Our starting design was an 88-residue minibinder, modelled against a PadR family transcriptional regulator.

Target sequence: MKELTLSEIIFLLAIWRLEDNAYGVTIRKQIAKVTWKTYTYGTLYSALDQLFKKGYVIKSAGPPTPERGGRSKIFYKLTQEGIKALKASRELQKTIWRGIPELTFAKV

Starting binder: PSKEVKELIEFVREFADEAANAVKKYGSEELLKAFTRELNRLMNRLADLGVDEDLIVDVFLGALLSIFERLGYSESEAFKMAGEVENE

Predicted complex (target, then binder):
């Protein structure tokens, strides 16, 4: 089983948080809100497409609007596999941090 | 939107049309990459000007897909190249 990258975790959590309102603009805003990272739209859509190819998200089209040149918003939701991958990533993090002494900046 | 924003959006649409024609005529992946990189740069300018993000996405997707689909590329290939040129 391949582990999720930090970037993949950030995207999947943003999509999960947004429920039925996850599309490019809202995903970008949610990521900026919780990280200090603002994605370009090229990198944003490339990352989303790779999550789709890996089977972690599905896409659906909303209705087209004339005000936006007739293109539809593309909405994203986690698949069962995406949810399982996030859960596994969270459990791995719990294991890695278990029993770790407190990190301190001690002068020596 | 301001006059500057309207002019930039119109320029992006004209750019996409010219880019697709040039790649079709002269046919190189390096030329396609160069146009894709410039498109990303133009979208960043719209964002810096505070343009509504739904409008930015509409303009970006329209321009990107107009270039790539006219040349026979898939939507996935367009997105992949748009992301790759950010790392150059």

Every structure and every effect on binding here came from computation, with nothing measured.

The binder met the target with its third and fourth helices. In helix 3, Ile56, Val57, Phe60 and Leu61 formed a nonpolar stripe across the target's Val25, Tyr41, Gly42 and Tyr45. Beside it, binder Glu53 made salt bridges with target Arg28 and Lys29, and binder Asp58 with target Arg68. Helix 4 set Phe79 against the target's Tyr45 and Asp49, and Glu86 against its Thr40. Each candidate was made from the best design up to that point, which we'll call the parent sequence.

## Candidate 1

L61W/E75F/K80R was predicted to be very harmful. Binder Leu61 had rested on target Tyr45, while in helix 4 Glu75 had no lasting partner and Lys80 only grazed target Ser46. The edited binder could not be placed reliably. Tryptophan may have crowded the tyrosine, although the three edits cannot be separated.

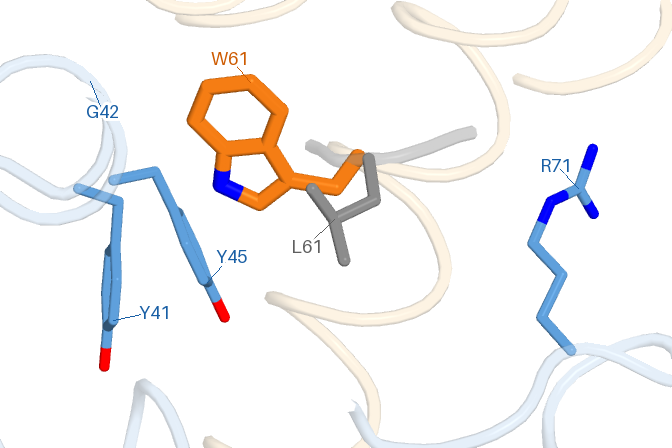
L61W is shown near target Tyr41, Tyr45 and Arg71, with the old side chain gray, the new one orange and target residues blue. Throughout, dashed lines are the polar contacts of just the one model drawn; the description keeps to bonds found in a majority of the models.

## Candidate 2

With S76Y/G83V, the modelled interface deteriorated sharply. In helix 4, Ser76 had hydrogen-bonded to target Asp49, and Gly83 had skimmed target Gly42, Thr43 and Ser46. No dependable binding arrangement remained. Both edits enlarged small residues facing the target, so they may have held the helix away from it.

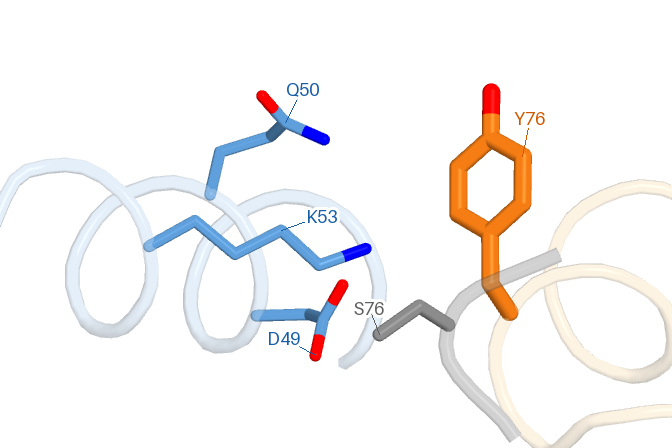
S76Y is shown with target Asp49, Gln50 and Lys53.

## Candidate 3

L65N/K80V/E86F brought a large predicted loss. Binder Leu65 had leaned on target Arg71, and binder Glu86 on target Thr40. Asparagine offers less nonpolar surface to an arginine's stem, and phenylalanine cannot match a carboxylate as a partner for threonine's hydroxyl. Either could have mattered, but the new complex was too uncertain to tell.

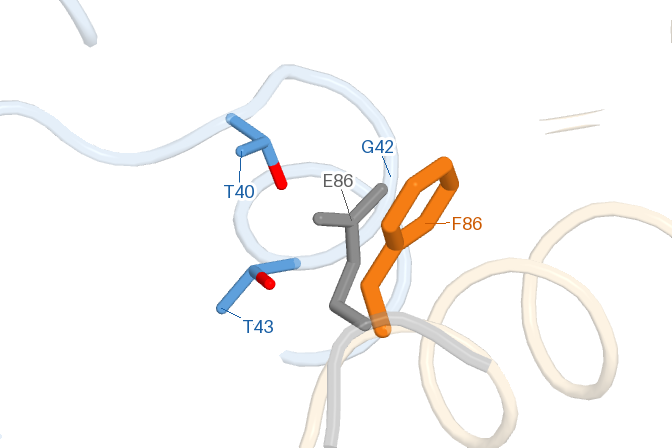
E86F appears beside target Thr40, Gly42 and Thr43.

## Candidate 4

The N40R/F60N/A82V binder was predicted to bind worse. Its Phe60 had covered target Tyr41 and Gly42, and the smaller, polar asparagine kept neither contact. Binder Val82 still met target Gly42, and position 40 in helix 2 remained unengaged. The binder shifted, gaining some contacts while its Ile56 left target Tyr41 and its Val57 left target Tyr45. Losing the ring plausibly loosened the nonpolar stripe.

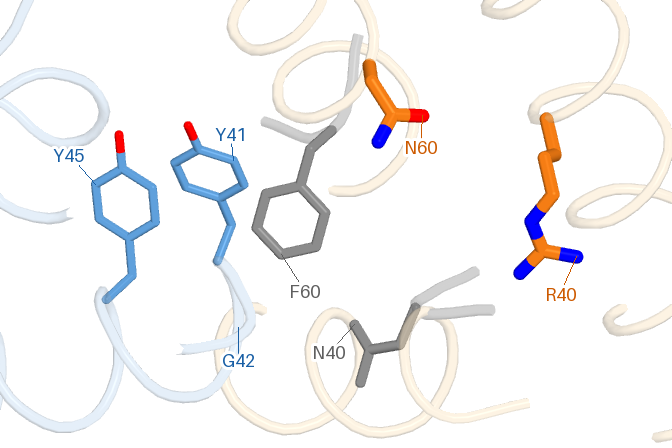
F60N and N40R are drawn with target Tyr41, Gly42 and Tyr45.

## Candidate 5

D58Y/A82N/G83N was computed to be strongly unfavorable. Tyrosine removed the charge that had paired binder Asp58 with target Arg68, while two asparagines replaced very small helix 4 residues near target Gly42. The binder found no convincing position, perhaps because that close approach left little room for polar bulk.

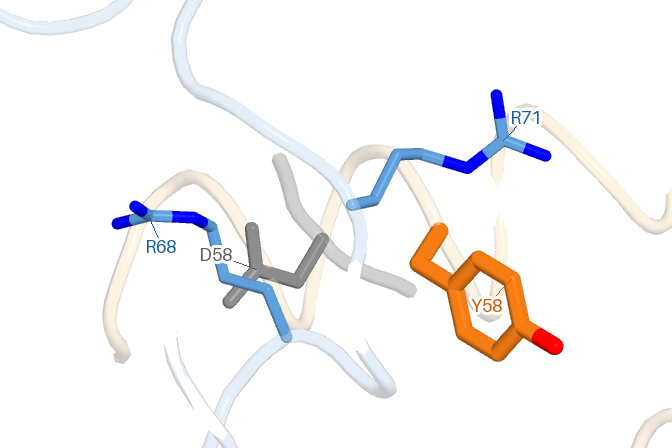
D58Y is shown with target Arg68 and Arg71.

## Candidate 6

With V57L/D58S, the modelled interface improved. In helix 3, Leu57 kept valine's contacts with target Val25, Tyr41 and Tyr45 and also reached the target's Tyr23 and Gly24. Binder Ser58 gave up the salt bridge to target Arg68, but hydrogen-bonded to the backbone of target Arg71 through both its side chain and its own backbone. Binder Leu55 now met target Glu67, and binder Leu61 added target Arg71 and Ile74.

Leucine's extra reach probably filled the nonpolar patch better, while compact serine let the target's loop draw close. We cannot divide the credit, and both edits entered the parent sequence.

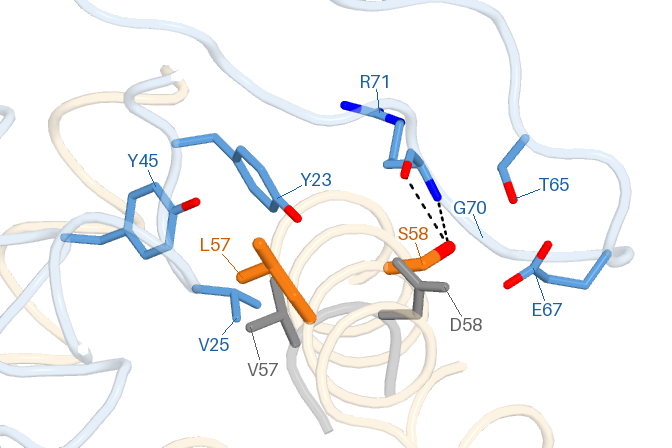
V57L and D58S appear among target Tyr23, Val25, Tyr45, Thr65, Glu67 and Arg71.

## Candidate 7

T36I/L55E was predicted to bind much worse. Binder position 36, in helix 2, had no stable target contact before or after. At position 55, glutamate lost leucine's contact with target Glu67. The hydrogen bonds from binder Ser58 to target Arg71 also disappeared, and binder Leu61 left target Ile74. The hold on the loop seemed to slip, but neither edit could be singled out.

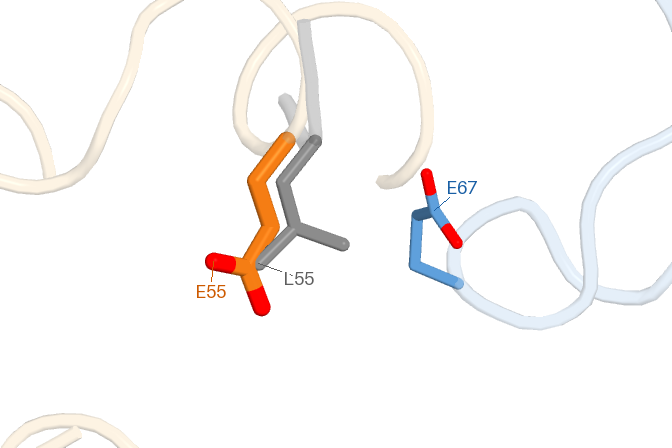
L55E is drawn with target Glu67.

## Candidate 8

L61E/K80D/E86A produced a steep predicted loss. Binder Leu61 had nestled among target Tyr45, Arg71 and Ile74, and binder Glu86 had hydrogen-bonded to target Thr40. No trustworthy complex emerged. Burying a carboxylate in leucine's place is likely to be costly, and alanine's side chain cannot form a hydrogen bond.

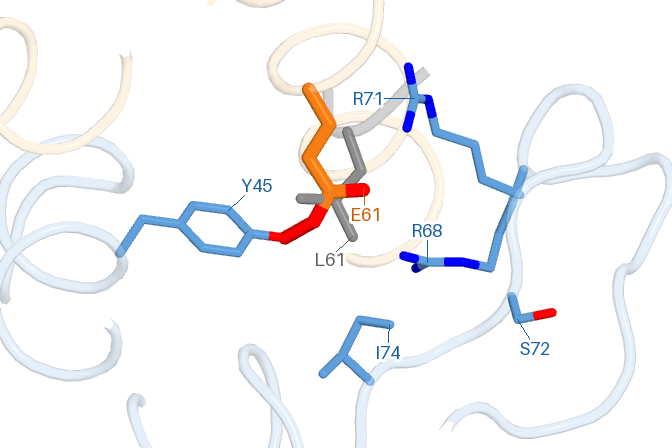
L61E is shown among target Tyr45, Arg68, Arg71 and Ile74.

## Candidate 9

For N44L/E53V/I56W, the computed effect was highly unfavorable. Binder Glu53 had paired with target Arg28 and Lys29, which uncharged valine cannot do. Binder Asn44 had touched target Thr40, and binder Ile56 target Tyr41. With the new placement unresolved, lost charge pairing and an oversized tryptophan were both possible causes.

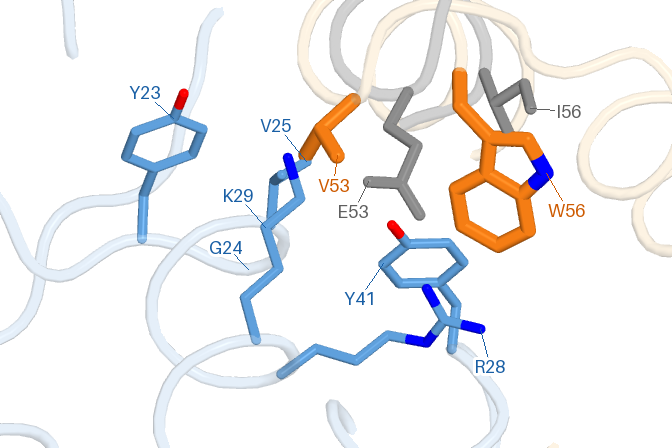
E53V and I56W, overlaid on the parent's pose, are shown with target Val25, Arg28, Lys29 and Tyr41.

## Candidate 10

L57M/S76N/F79H was predicted to do considerable harm. Binder Leu57 had filled the patch around target Val25, binder Ser76 had bonded to target Asp49, and binder Phe79 had lain against target Tyr45, Asp49 and Ile74. The candidate had no reliable fit. Methionine is more flexible than leucine and histidine more polar than phenylalanine, so packing may have suffered on both helices.

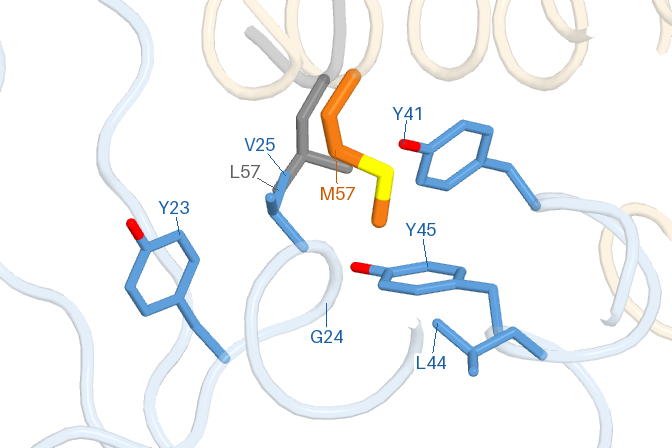
L57M appears with target Tyr23, Val25, Tyr41 and Tyr45.

## Candidate 11

After I56L/E69D/S76Y, the modelled interface deteriorated severely. The edits reshaped the side chain beside target Tyr41, shortened the acid paired with target Arg71, and enlarged the partner of target Asp49. The new contacts could not be established. S76Y had now featured in two large losses, suggesting that a ring suited that site poorly, though it had company both times.

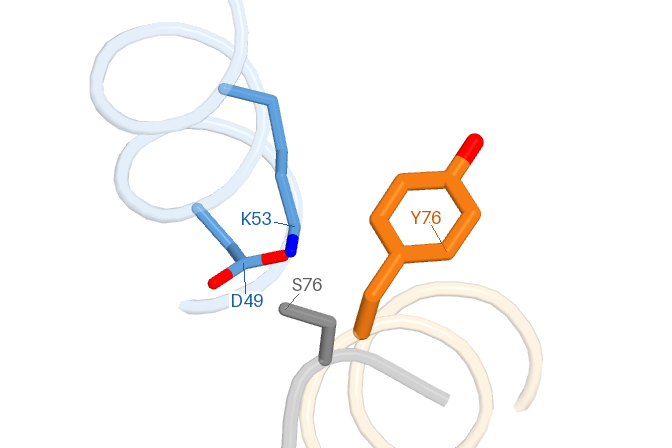
S76Y is drawn beside target Asp49 and Lys53.

## Candidate 12

T36I/V51I/E69K gave a major predicted loss. Binder positions 36 and 51 stayed out of steady contact, but reversing the charge at 69, in helix 3, removed the salt bridge to target Arg71. Binder Ser58 also lost its backbone-to-backbone bond with that arginine, and new contacts with target Gly42 did not compensate. Charge reversal is a natural explanation, yet the same backbone bond broke in candidate 7, which shared T36I.

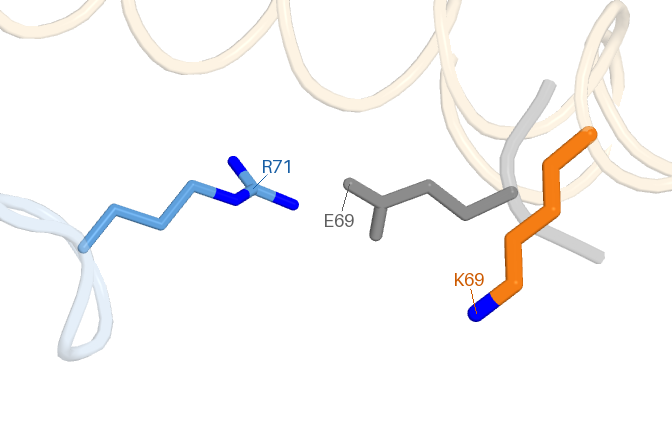
E69K is shown with target Arg71.

## Candidate 13

The L61N/E86R binder was predicted to bind far worse. Asparagine put a polar amide where leucine had met target Tyr45, Arg71 and Ile74, and arginine replaced the hydrogen-bond acceptor facing target Thr40. The binder's position became uncertain. As in candidate 8, both sites changed together, so at least one appeared to need its original chemistry.

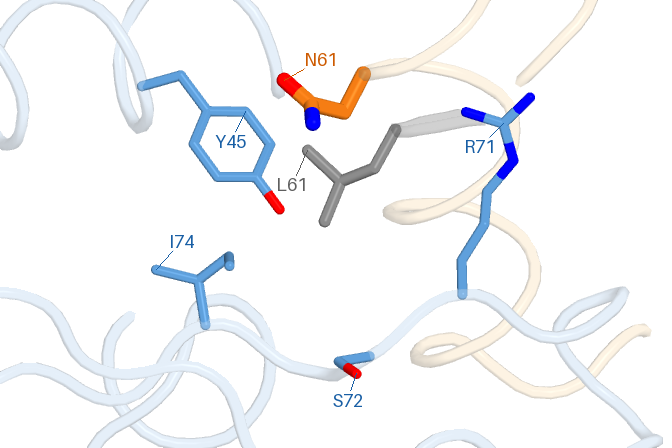
L61N appears among target Tyr45, Arg71, Ser72 and Ile74.

## Candidate 14

Y26N/I56G/K80R was predicted to be helpful. The edited residues themselves hardly explain why: binder loop position 26 stayed unengaged, Gly56 lost isoleucine's contact with target Tyr41, and Arg80 brought a positive charge near target Lys53.

Look instead at helix 2, where binder Met43 now met target Tyr41 and binder Asp48 paired with target Arg28. Binder Glu86 also gained a bond to the backbone of target Gly42, although helix 3 shed some contacts. Removing the isoleucine side chain may have let helix 2 settle closer. All three edits were carried forward.

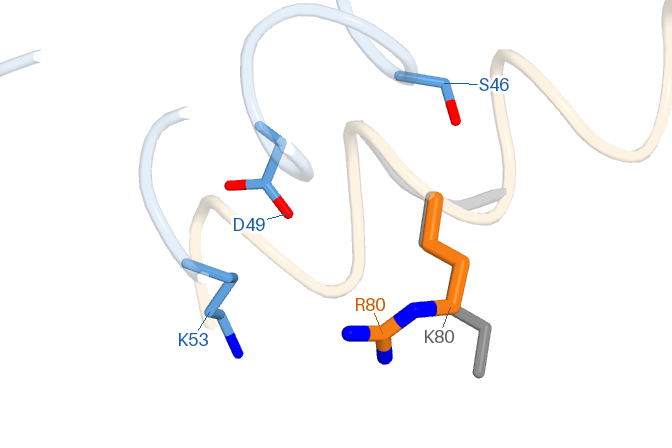
K80R is shown with target Ser46, Asp49 and Lys53.

## Candidate 15

E29F/N40V/L55E yielded a predicted gain. In helix 2, position 29 still had no regular partner, and Val40 only brushed target Gly42, as asparagine had. Binder Glu55 made firmer contact with target Glu67 than leucine had, despite their like charges.

Elsewhere, helix 1 engaged target Arg68, with binder Glu10 forming a salt bridge and binder Arg13 lying close by. Binder Leu57 regained target Tyr23, while binder Asp48 lost target Arg28. The benefit may have come from this wider adjustment. Since L55E had also been part of candidate 7's loss, the surrounding sequence evidently mattered. These three edits joined the parent sequence.

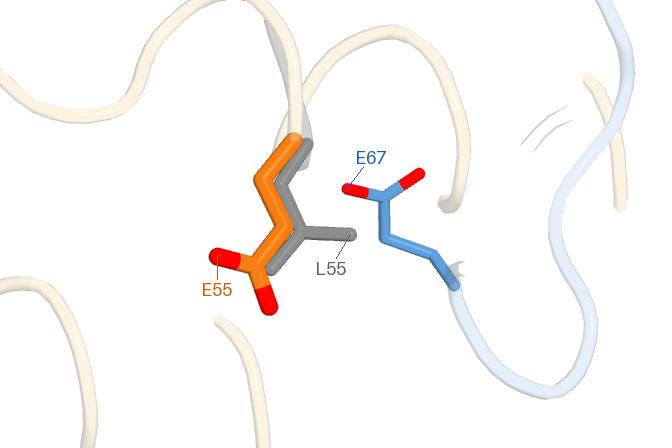
L55E appears beside target Glu67.

## Candidate 16

A47L/E86K was computed to be very unfavorable. Binder Ala47 had sat against target Tyr41, and binder Glu86 had hydrogen-bonded to target Thr40 and Thr43 and to the backbone of Gly42 and Thr43. No credible placement survived. Exposed backbone amides at the start of a helix generally welcome a carboxylate, so lysine was probably a poor match, though leucine's bulk may have contributed.

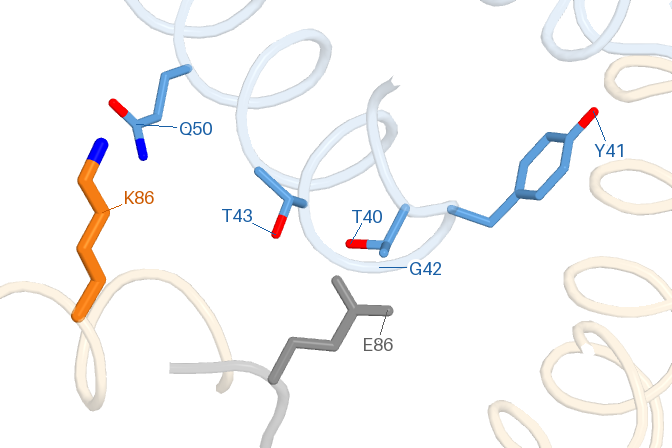
E86K, overlaid on the parent's pose, is drawn with target Thr40, Tyr41, Gly42 and Thr43.

## Candidate 17

With E55L/L57D/F79Y, the modelled interface deteriorated. Binder Asp57 gained a hydrogen bond to target Tyr45 and a salt bridge to target Arg68, but abandoned the target's Tyr23, Gly24 and Tyr41. Binder Glu10 lost its own bridge to that arginine. Meanwhile, binder Tyr79 lacked phenylalanine's contact with target Ile74, and binder Leu55 scarcely reached target Glu67. The new polar bonds apparently did not repay what was lost.

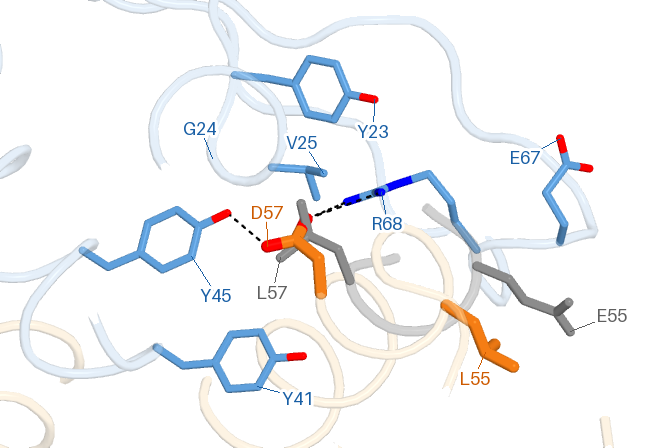
L57D and E55L are shown with target Tyr23, Val25, Tyr41, Tyr45, Glu67 and Arg68.

## Candidate 18

E55S/E69D was predicted to be markedly harmful. Both edits shortened helix 3 side chains: Ser55 only just reached target Glu67, and Asp69 lost the salt bridge to target Arg71. New polar contacts formed elsewhere, but binder Asn44 and Ala47 lost contacts with target Thr40 and Tyr41. Keeping the negative charge at 69 seemed insufficient without glutamate's length.

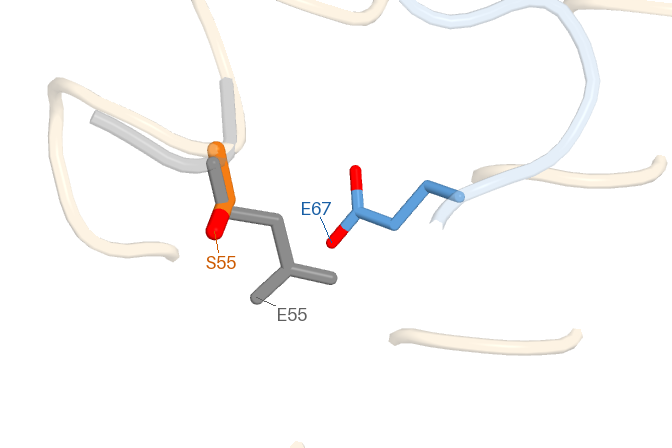
E55S is drawn beside target Glu67.

## Candidate 19

E10D/A47I/G62D led to a predicted loss. In helix 3, Asp62 touched target Gly70 and paired with target Arg71, where glycine had made only glancing contact. Binder Ile47 stayed against target Tyr41. However, the shorter binder Asp10 no longer reached target Arg68, binder Glu53 lost target Lys29, and binder Asn44 lost its bond to the backbone of target Tyr41. The added salt bridge appeared to be outweighed.

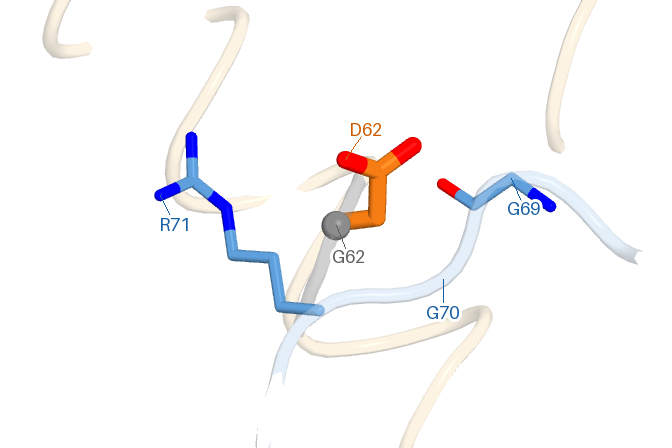
G62D appears with target Gly69, Gly70 and Arg71.

## What this target wants

The best design was candidate 15, which carried Y26N/E29F/N40V/L55E/I56G/V57L/D58S/K80R relative to the start and was predicted to bind far better than it.

Final binder: PSKEVKELIEFVREFADEAANAVKKNGSFELLKAFTRELVRLMNRLADLGVDEDEGLSVFLGALLSIFERLGYSESEAFRMAGEVENE

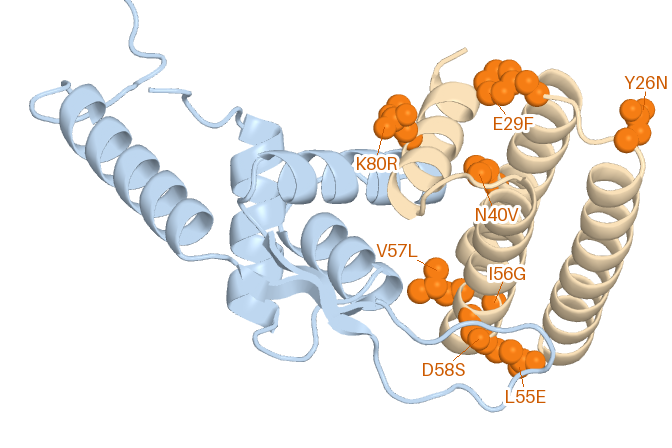
The whole final complex is shown with the target pale blue, the binder pale orange and side chains that differ from the start as orange spheres.

The predictions favored a nonpolar centre, with binder Leu57 spanning target Tyr23, Val25, Tyr41 and Tyr45, and binder Phe60, Leu61 and Phe79 gathered around target Tyr45. They also favored small residues at close approaches. Binder Ser58 bonded to the target's loop, and binder Gly56 accompanied the arrival of helix 2 at target Tyr41, where the binder's Met43 and Ala47 finally lay.

Around that centre, the preferred partners were glutamates with enough reach: binder Glu53 for target Arg28 and Lys29, Glu10 for target Arg68, Glu69 for target Arg71, and Glu86 for the target's stretch from Thr40 to Thr43. Binder Ser76 supplied a small hydrogen-bond donor for target Asp49.

Because edits always came in groups, these preferences remain inferences. Within that limit, the predictions argued against polar replacements in the binder's nonpolar centre, extra bulk at 61, 76, 82 and 83, and shortening, neutralizing or reversing those glutamates. They favored keeping the central packing intact over trading it for another salt bridge.